Nanobody design against ribosome-binding factor A

A glycine, the one amino acid without a side chain, sits within a helix of ribosome-binding factor A from a candidate division Zixibacteria bacterium. That helix and the loop after it form the site considered here.

Target sequence: MREFSRKDRLSDQIKRETADILQNVLKDPRIGFVTITDVELTNDLRYAKIFYSVLGDESEKAQTGKALSNSLGVIQSELARRLNIRKAPLISFHLDTSAEYGAKMEKLFKKIEEERNERDDEGNSSRE

Starting nanobody: EVQLVESGGGLVQAGGSLRLSCVASGIDSDFDFAAWYRQPPGNERDWVATIYGERTFYADSVKGRFTVSRDNAKNTLYLQMNSLEPEDTATYYCWDGDDKIWGQGTLVTVSS

This is the structural model for those sequences.
């Protein structure tokens, strides 16, 4: 129970600190459009998967991934300086496709809603 | 009582080489997770290189010129600096990632 609560707090701290490092320490324009969406820690707290989303097409996602990989060393060291644990977890970055999927679903719902409104010519009040 | 002591700094001409060493005392540090930083005169401390296990990472400004390594038998962290430029002038600090301690720094001056 106590170990579970610490894992959750450490995950939240890694999420916040990584976002700050990307925005305020690195100042790489290709990283500036990145959102940290989730952090998964192993139970032994030795490894952290940091999930991120990118606004952009496949080319921009690839460039962002390479920029993160190239900056991994500074991110690793800066994160370790900010954490209050002796052995900081080894980090890795993973593209979060669930946020992209959610955005695609939202666009599809808007499209369906617009088609319903066009079919329903007499019921302009039904848009709510 | 845990201390990190850097050495190997000095005055060198541009294009030259230096090797910095960092030795831990008071503990048996293996430098499994360690880094080098530098502070140019009048500027903030900048990251230079990181070693974590078998992986090494370098700032763009030093890639291909600097190499971080360790000698486990001597509990020593190294930074080999080749093709030095005046912009490399700084106080260089080692940092141990496990104990989160800094060394006292060693001054490197690169003259043109």
């Amino acid at each position: 129970m106590r170990e579970f609560s610490r894992k959750d707090r450490l995950s939240d701290q890694i999420k916040r600190e990584t976002a700050d490092i990307l925005q305020n320490v690195l100042k790489d324009p290709r990283i500036g459009f990145v959102t940290i969406t989730d952090v998964e820690l192993t139970n032994d707290l030795r490894y952290a998967k940091i999930f991120y989303s990118v606004l952009g097409d496949e080319s921009e996602k690839a460039q962002t991934g390479k920029a993160l990989s190239n900056s991994l060393g500074v991110i690793q060291s800066e994160l370790a300086r900010r954490l209050n644990i002796r052995k900081a977890p080894l980090i890795s970055f993973h593209l979060d496709t669930s946020a992209e999927y959610g955005a695609k679903m939202e666009k599809l719902f808007k499209k369906i809603e617009e088609e319903r409104n066009e079919r329903d010519d007499e019921g302009n009040s039904s848009r709510e | 009582e845990v201390q990190l002591v850097e050495s190997g700094g000095g005055l060198v001409q541009a294009g030259g080489s230096l090797r910095l060493s960092c030795v831990a005392s008071g503990i048996d540090s293996d430098f499994d997770f360690a880094a080098w930083y530098r502070q140019p005169p009048g500027n903030e401390r900048d990251w230079v290189a990181t070693i974590y296990g078998e992986r090494t990472f370098y700032a763009d400004s030093v890639k291909g010129r600097f190499t971080v390594s360790r000698d486990n038998a001597k509990n020593t962290l190294y930074l080999q600096m080749n093709s030095l430029e005046p912009e490399d002038t700084a106080t260089y600090y080692c940092w141990d990632g496990d104990d989160k301690i800094w060394g006292q720094g060693t001054l490197v001056t690169v003259s043109s």

Residues are numbered sequentially along each chain, not by an antibody scheme. Every structure and effect on binding is a model's prediction, not a measurement. Each candidate is compared with the parent sequence, the best design so far. Substitutions are always in the binder.

Q: The starting binder has no reliably modelled pose, so Phe57 in CDR2 has no known partners. What does F57R do?

A: Predicted binding is weaker, and the parent stays. The pose remains uncertain, so contacts offer no explanation.

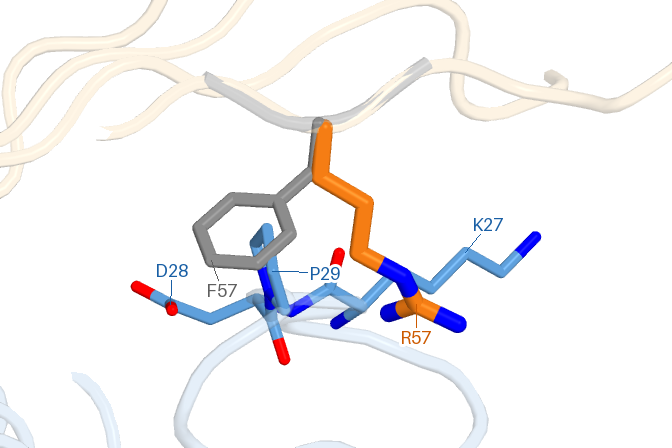
F57R near target Lys27, Asp28 and Pro29, with the old binder overlaid on the new pose, the old side chain gray, the new one orange and target residues blue. The close-ups each come from a single predicted structure, whose polar contacts are dashed; some don't hold up in repeat predictions, and the text doesn't count them.

Q: Trp95 and Gly97 in CDR3 also lack assignable contacts. What follows from W95Y with G97N?

A: Computed binding goes down, and both are dropped. The pose is still unsettled, and neither substitution can be blamed individually.

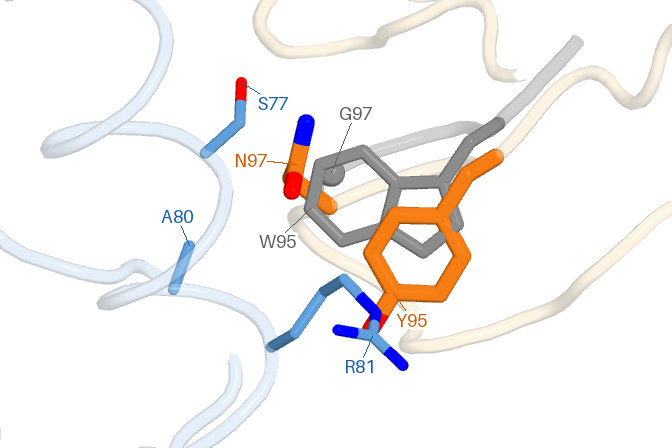
W95Y and G97N with target Ser77, Ala80 and Arg81.

Q: Phe33 in CDR1 likewise has no established partners. How does F33L fare?

A: Predicted binding is improved, and this becomes the parent. A credible pose emerges, with Leu33 grazing target Gln76, Ala80 and Ala88. The smaller side chain may let neighboring binder residues settle against the helix.

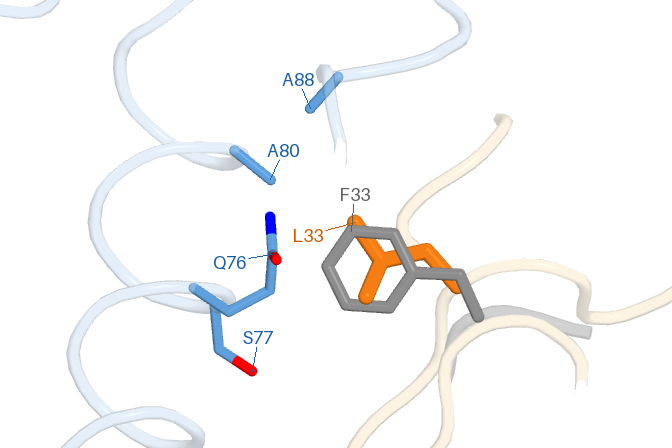
F33L with target Gln76, Ser77, Ala80 and Ala88.

Q: Thr50 in CDR2 rests on target Gly73 and hydrogen-bonds to its backbone and to Ser77. What about T50S?

A: It is expected to reduce affinity sharply and is discarded. The pose becomes uncertain again. Serine keeps the hydroxyl, so threonine's methyl probably matters, filling space over the glycine or orienting the hydrogen bonds.

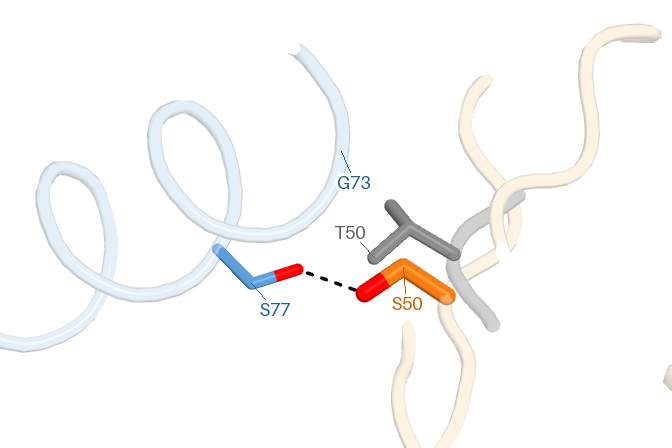
T50S with target Gly73 and Ser77.

Q: Binder Phe57 now lies against target Leu72 and Gly73. What does F57W do?

A: Predicted binding is much stronger, and Trp57 is carried forward. It keeps both partners, while binder Arg55 gains packing on target Leu90 and binder Lys100 loses a hydrogen bond to the Leu83 backbone. The broad indole ring plausibly covers more of the surface that glycine leaves exposed.

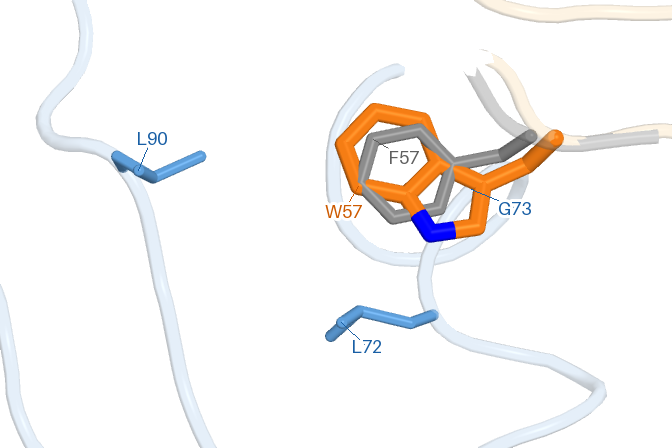
F57W with target Leu72, Gly73 and Leu90.

Q: Tyr52 in CDR2 contacts target Gln76 and Leu90 and hydrogen-bonds to the Ala88 backbone. What happens with Y52K?

A: Predicted binding is reduced, so tyrosine stays. Lysine keeps those contacts, but binder Asp32, Tyr37 and Trp102 lose theirs with target Lys87, Glu78 and Arg81, respectively. A flexible chain may brace the interface less well than a ring.

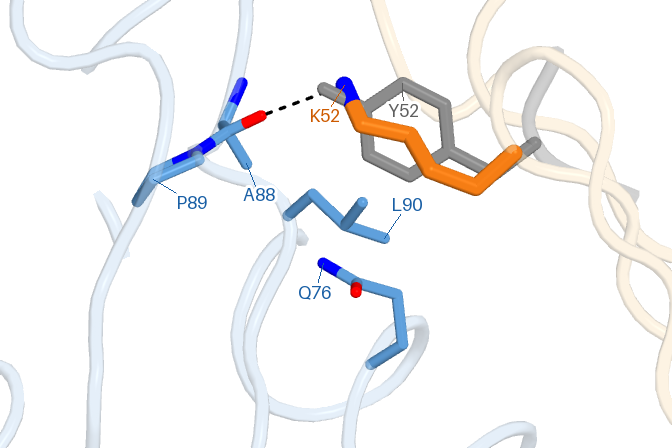
Y52K with target Gln76, Ala88, Pro89 and Leu90.

Q: With the same Tyr52 contacts at stake, how does Y52L fare?

A: Computed binding drops steeply, and the candidate is rejected. Leucine retains only target Gln76. Binder Arg55 and Asp98 also lose packing on target Leu90 and Lys87, though binder Lys100 regains its Leu83 bond. The position seems to need reach and a hydrogen-bond donor, which lysine offers and leucine lacks.

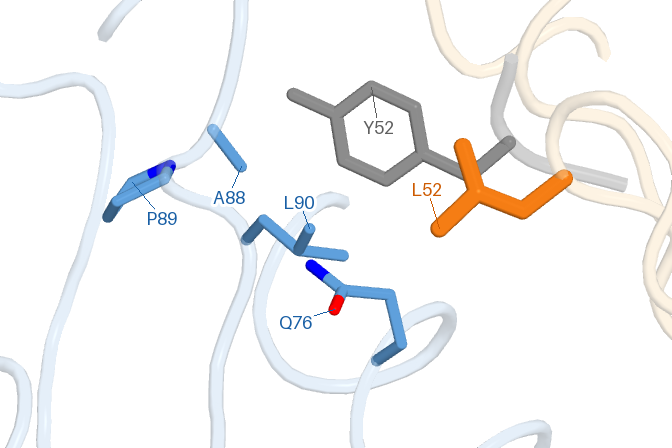
Y52L with target Gln76, Ala88, Pro89 and Leu90.

Q: Binder Leu33 brushes target Gln76, Ala80 and Ala88, and Arg55 in CDR2 leans on Leu90. What do L33F and R55Q do together?

A: The pair is expected to reduce affinity and is not kept. Phe33 presses on target Gln76, Ser77 and Ala80, while Gln55 only skims Leu90. Either crowding at 33 or weaker packing at 55 could be responsible.

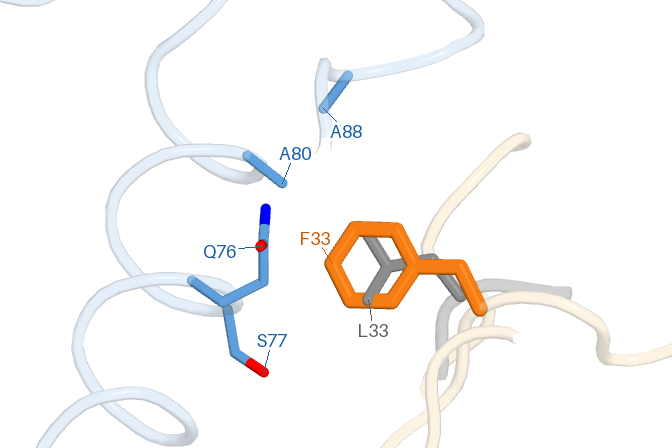
L33F with target Gln76, Ser77, Ala80 and Ala88.

Q: Binder Trp57 covers target Leu72 and Gly73. What is the effect of W57Y?

A: Predicted binding is far weaker, and tryptophan stays. Tyrosine touches the same residues, so the partners alone do not explain it. Like phenylalanine, it may simply offer too little ring surface.

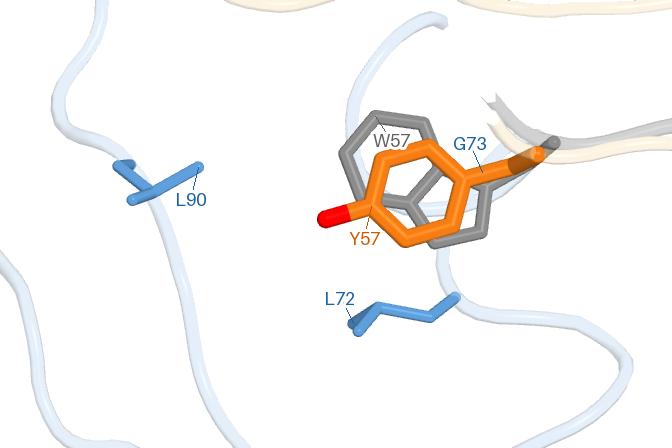
W57Y with target Leu72, Gly73 and Leu90.

Q: Binder Gly97 makes only glancing contact with target Arg86. What does G97N do alone?

A: Predicted binding is essentially unchanged, and the parent stands. Asn97 hydrogen-bonds to the target's Arg86 backbone, and binder Tyr52 and Lys100 add contacts. Binder Asp32 and Asp98 lose contacts with target Lys87, however, and Trp95 leaves Ser77. Gains and losses apparently cancel.

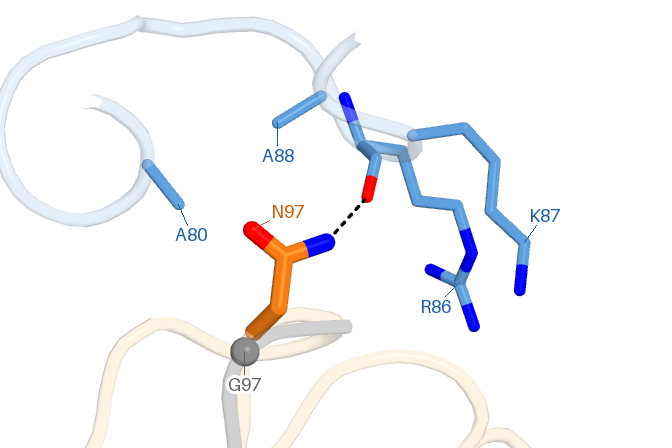
G97N with target Ala80, Arg86, Lys87 and Ala88.

Q: Binder Trp95 lies across target Ser77, Ala80 and Arg81, while Gly97 grazes Arg86. What comes of W95I with G97L?

A: The pair is expected to enhance affinity and enters the parent sequence. Ile95 keeps only Arg81, while Leu97 takes up all three helix contacts. The hydrogen bond to target Ser77 passes from binder Thr50 to Tyr37, and binder Lys100 regains Leu83. Two aliphatic side chains may fit here better than one large ring, though neither earns the credit alone.

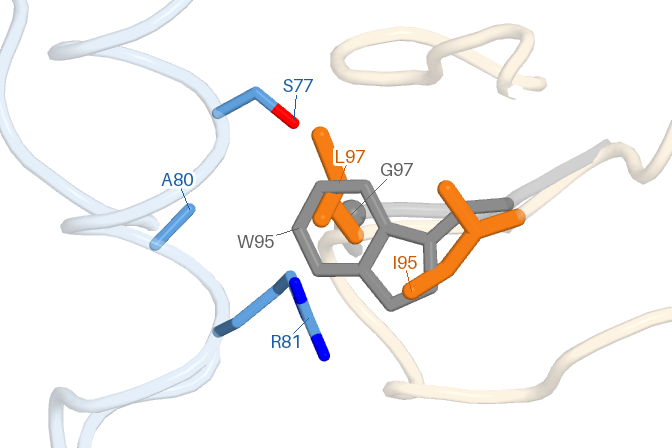
W95I and G97L with target Ser77, Ala80 and Arg81.

Q: Binder Leu97 sits against target Ser77, Ala80 and Arg81. How does L97Y fare?

A: Computed binding falls substantially, so leucine remains. Tyrosine keeps those partners and adds a hydrogen bond to the Ser77 backbone. However, binder Asp98 loses packing on target Arg86 and Lys87, and Asp99 loses its salt bridge to Arg86. The ring may push CDR3 off this basic loop.

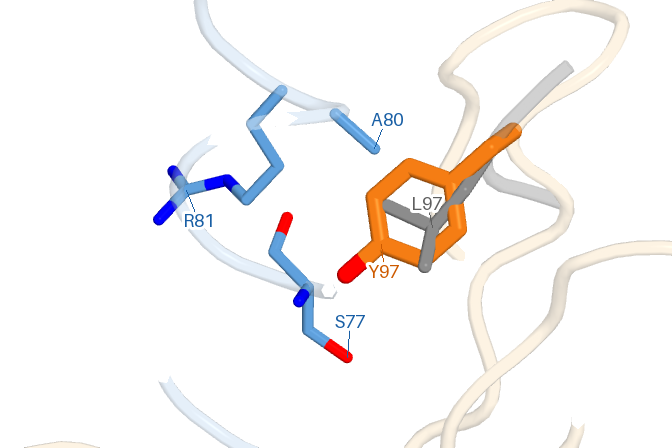
L97Y with target Ser77, Ala80 and Arg81.

Q: Binder Leu33 only lightly touches target Gln76, Ala80 and Ala88. What does L33G do?

A: Predicted binding is weaker, and glycine is not adopted. It makes no consistent target contact, and binder Leu97 slips off target Arg81. Removing the side chain may leave CDR1 too flexible.

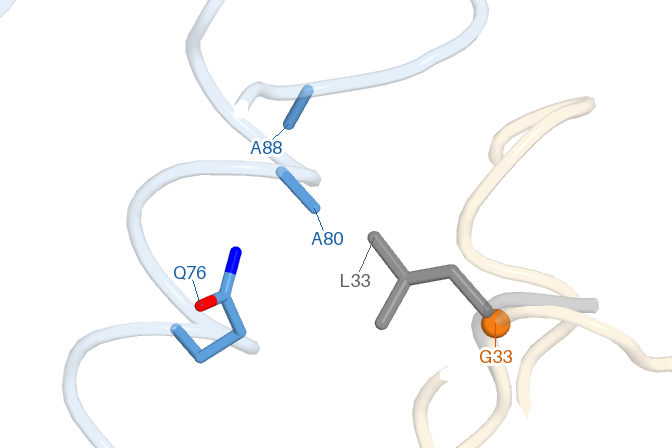
L33G with target Gln76, Ala80 and Ala88.

Q: What happens when L97W replaces the leucine lying on target Ser77, Ala80 and Arg81?

A: Computed binding goes down, and the parent is retained. Trp97 keeps that packing and hydrogen-bonds to Ser77, while binder Asp30 and Thr50 gain polar contacts. Binder Tyr37, Ile95 and Lys100 lose contacts with target Ser77, Arg81 and Ile85, respectively. Rings here seem to disturb their neighbors, but size cannot be everything, since tyrosine fares worse.

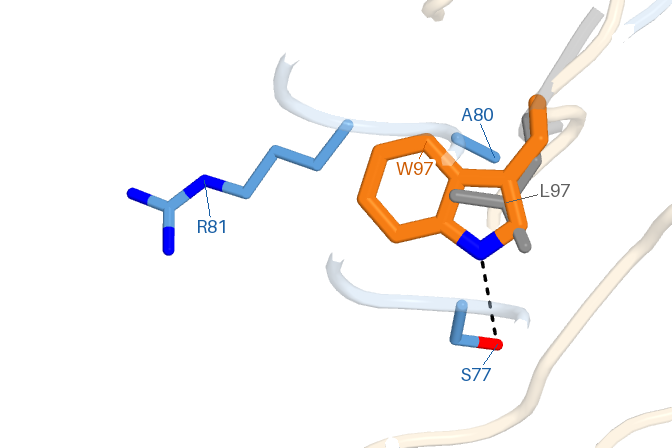
L97W with target Ser77, Ala80 and Arg81.

Q: Starting from Leu33's light contact with target Gln76, Ala80 and Ala88, what does L33W do?

A: Predicted binding is greatly reduced, and the substitution is dropped. Trp33 packs against target Gln76 and Leu90 and bonds to the Ala88 backbone, while binder Tyr52 loses Gln76 and Ala88. The Ser77 bond returns from binder Tyr37 to Thr50. Tryptophan appears to displace Tyr52, a cost that new salt bridges from binder Asp30 to target Arg86 and Lys87 do not repay.

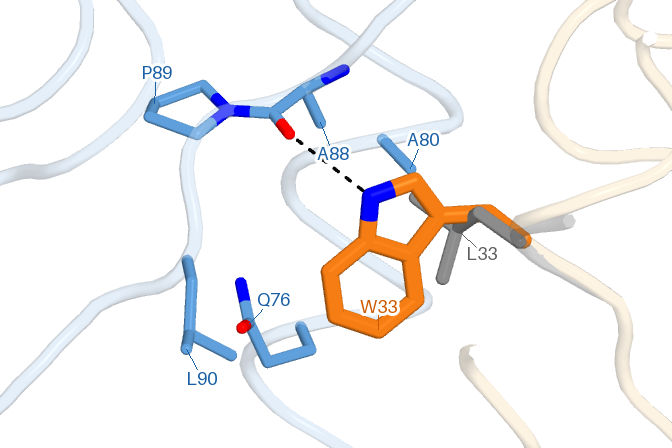
L33W with target Gln76, Ala80, Ala88, Pro89 and Leu90.

Q: With Leu33 skimming those same target residues, what is the effect of L33S?

A: Computed binding holds about level, and the parent stays. Ser33 grazes target Lys87, and binder Tyr52 gains a hydrogen bond to the Leu90 backbone. Binder Lys100 loses its Leu83 bond, and Leu97 leaves Arg81, as it does with glycine, so that loss alone cannot explain glycine's result. A modest side chain seems sufficient here.

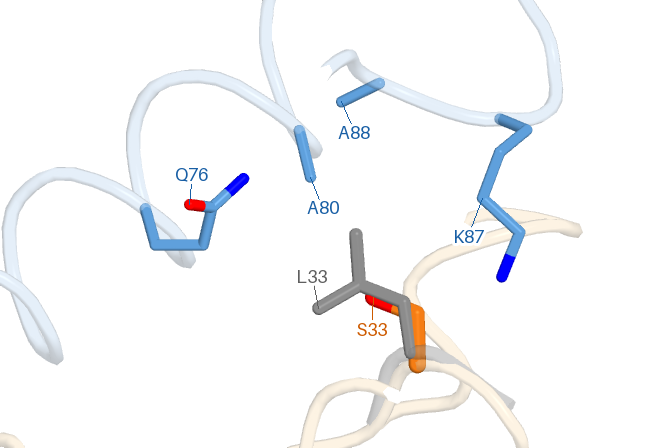
L33S with target Gln76, Ala80, Lys87 and Ala88.

The best design carries F33L, F57W, W95I and G97L. Its predicted binding is much stronger than the starting nanobody's, and its interface is confidently modelled.

Final sequence: EVQLVESGGGLVQAGGSLRLSCVASGIDSDFDLAAWYRQPPGNERDWVATIYGERTWYADSVKGRFTVSRDNAKNTLYLQMNSLEPEDTATYYCIDLDDKIWGQGTLVTVSS

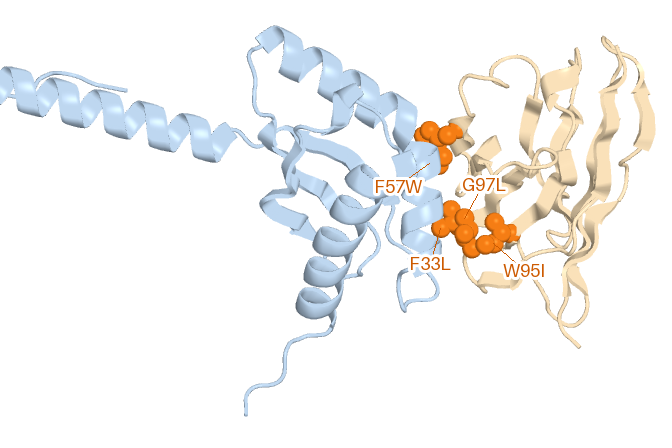
The final complex, with the target pale blue, the binder pale orange and side chains that differ from the start as orange spheres.

Around target Gly73, the predictions favor close coverage by binder Trp57, Thr50 and framework Trp47. Tyrosine is preferred at binder position 52, spanning target Gln76 and Leu90 and bonding to the Ala88 backbone, with binder Arg55 also on Leu90. Further along the helix, they favor the aliphatic binder pair Ile95 and Leu97, joined on target Arg81 by Trp102, while binder Tyr37 hydrogen-bonds to Ser77 and Glu78.

The target's basic loop is met by acidic binder residues: Asp32 and Asp98 pair with Lys87, and Asp99 with Arg86. Binder Lys100 bonds to the target backbone at Ala80, Leu83 and Ile85. These roles rest on modelled contacts alone, as do those of Tyr37, Trp47 and Trp102.

Binder position 33 does best with leucine or serine. The predictions argue against glycine there, aromatic rings at 33 or 97, serine at 50, lysine or leucine at 52, and smaller rings or arginine at 57. Extra contacts are a poor bargain when they dislodge a neighbor's.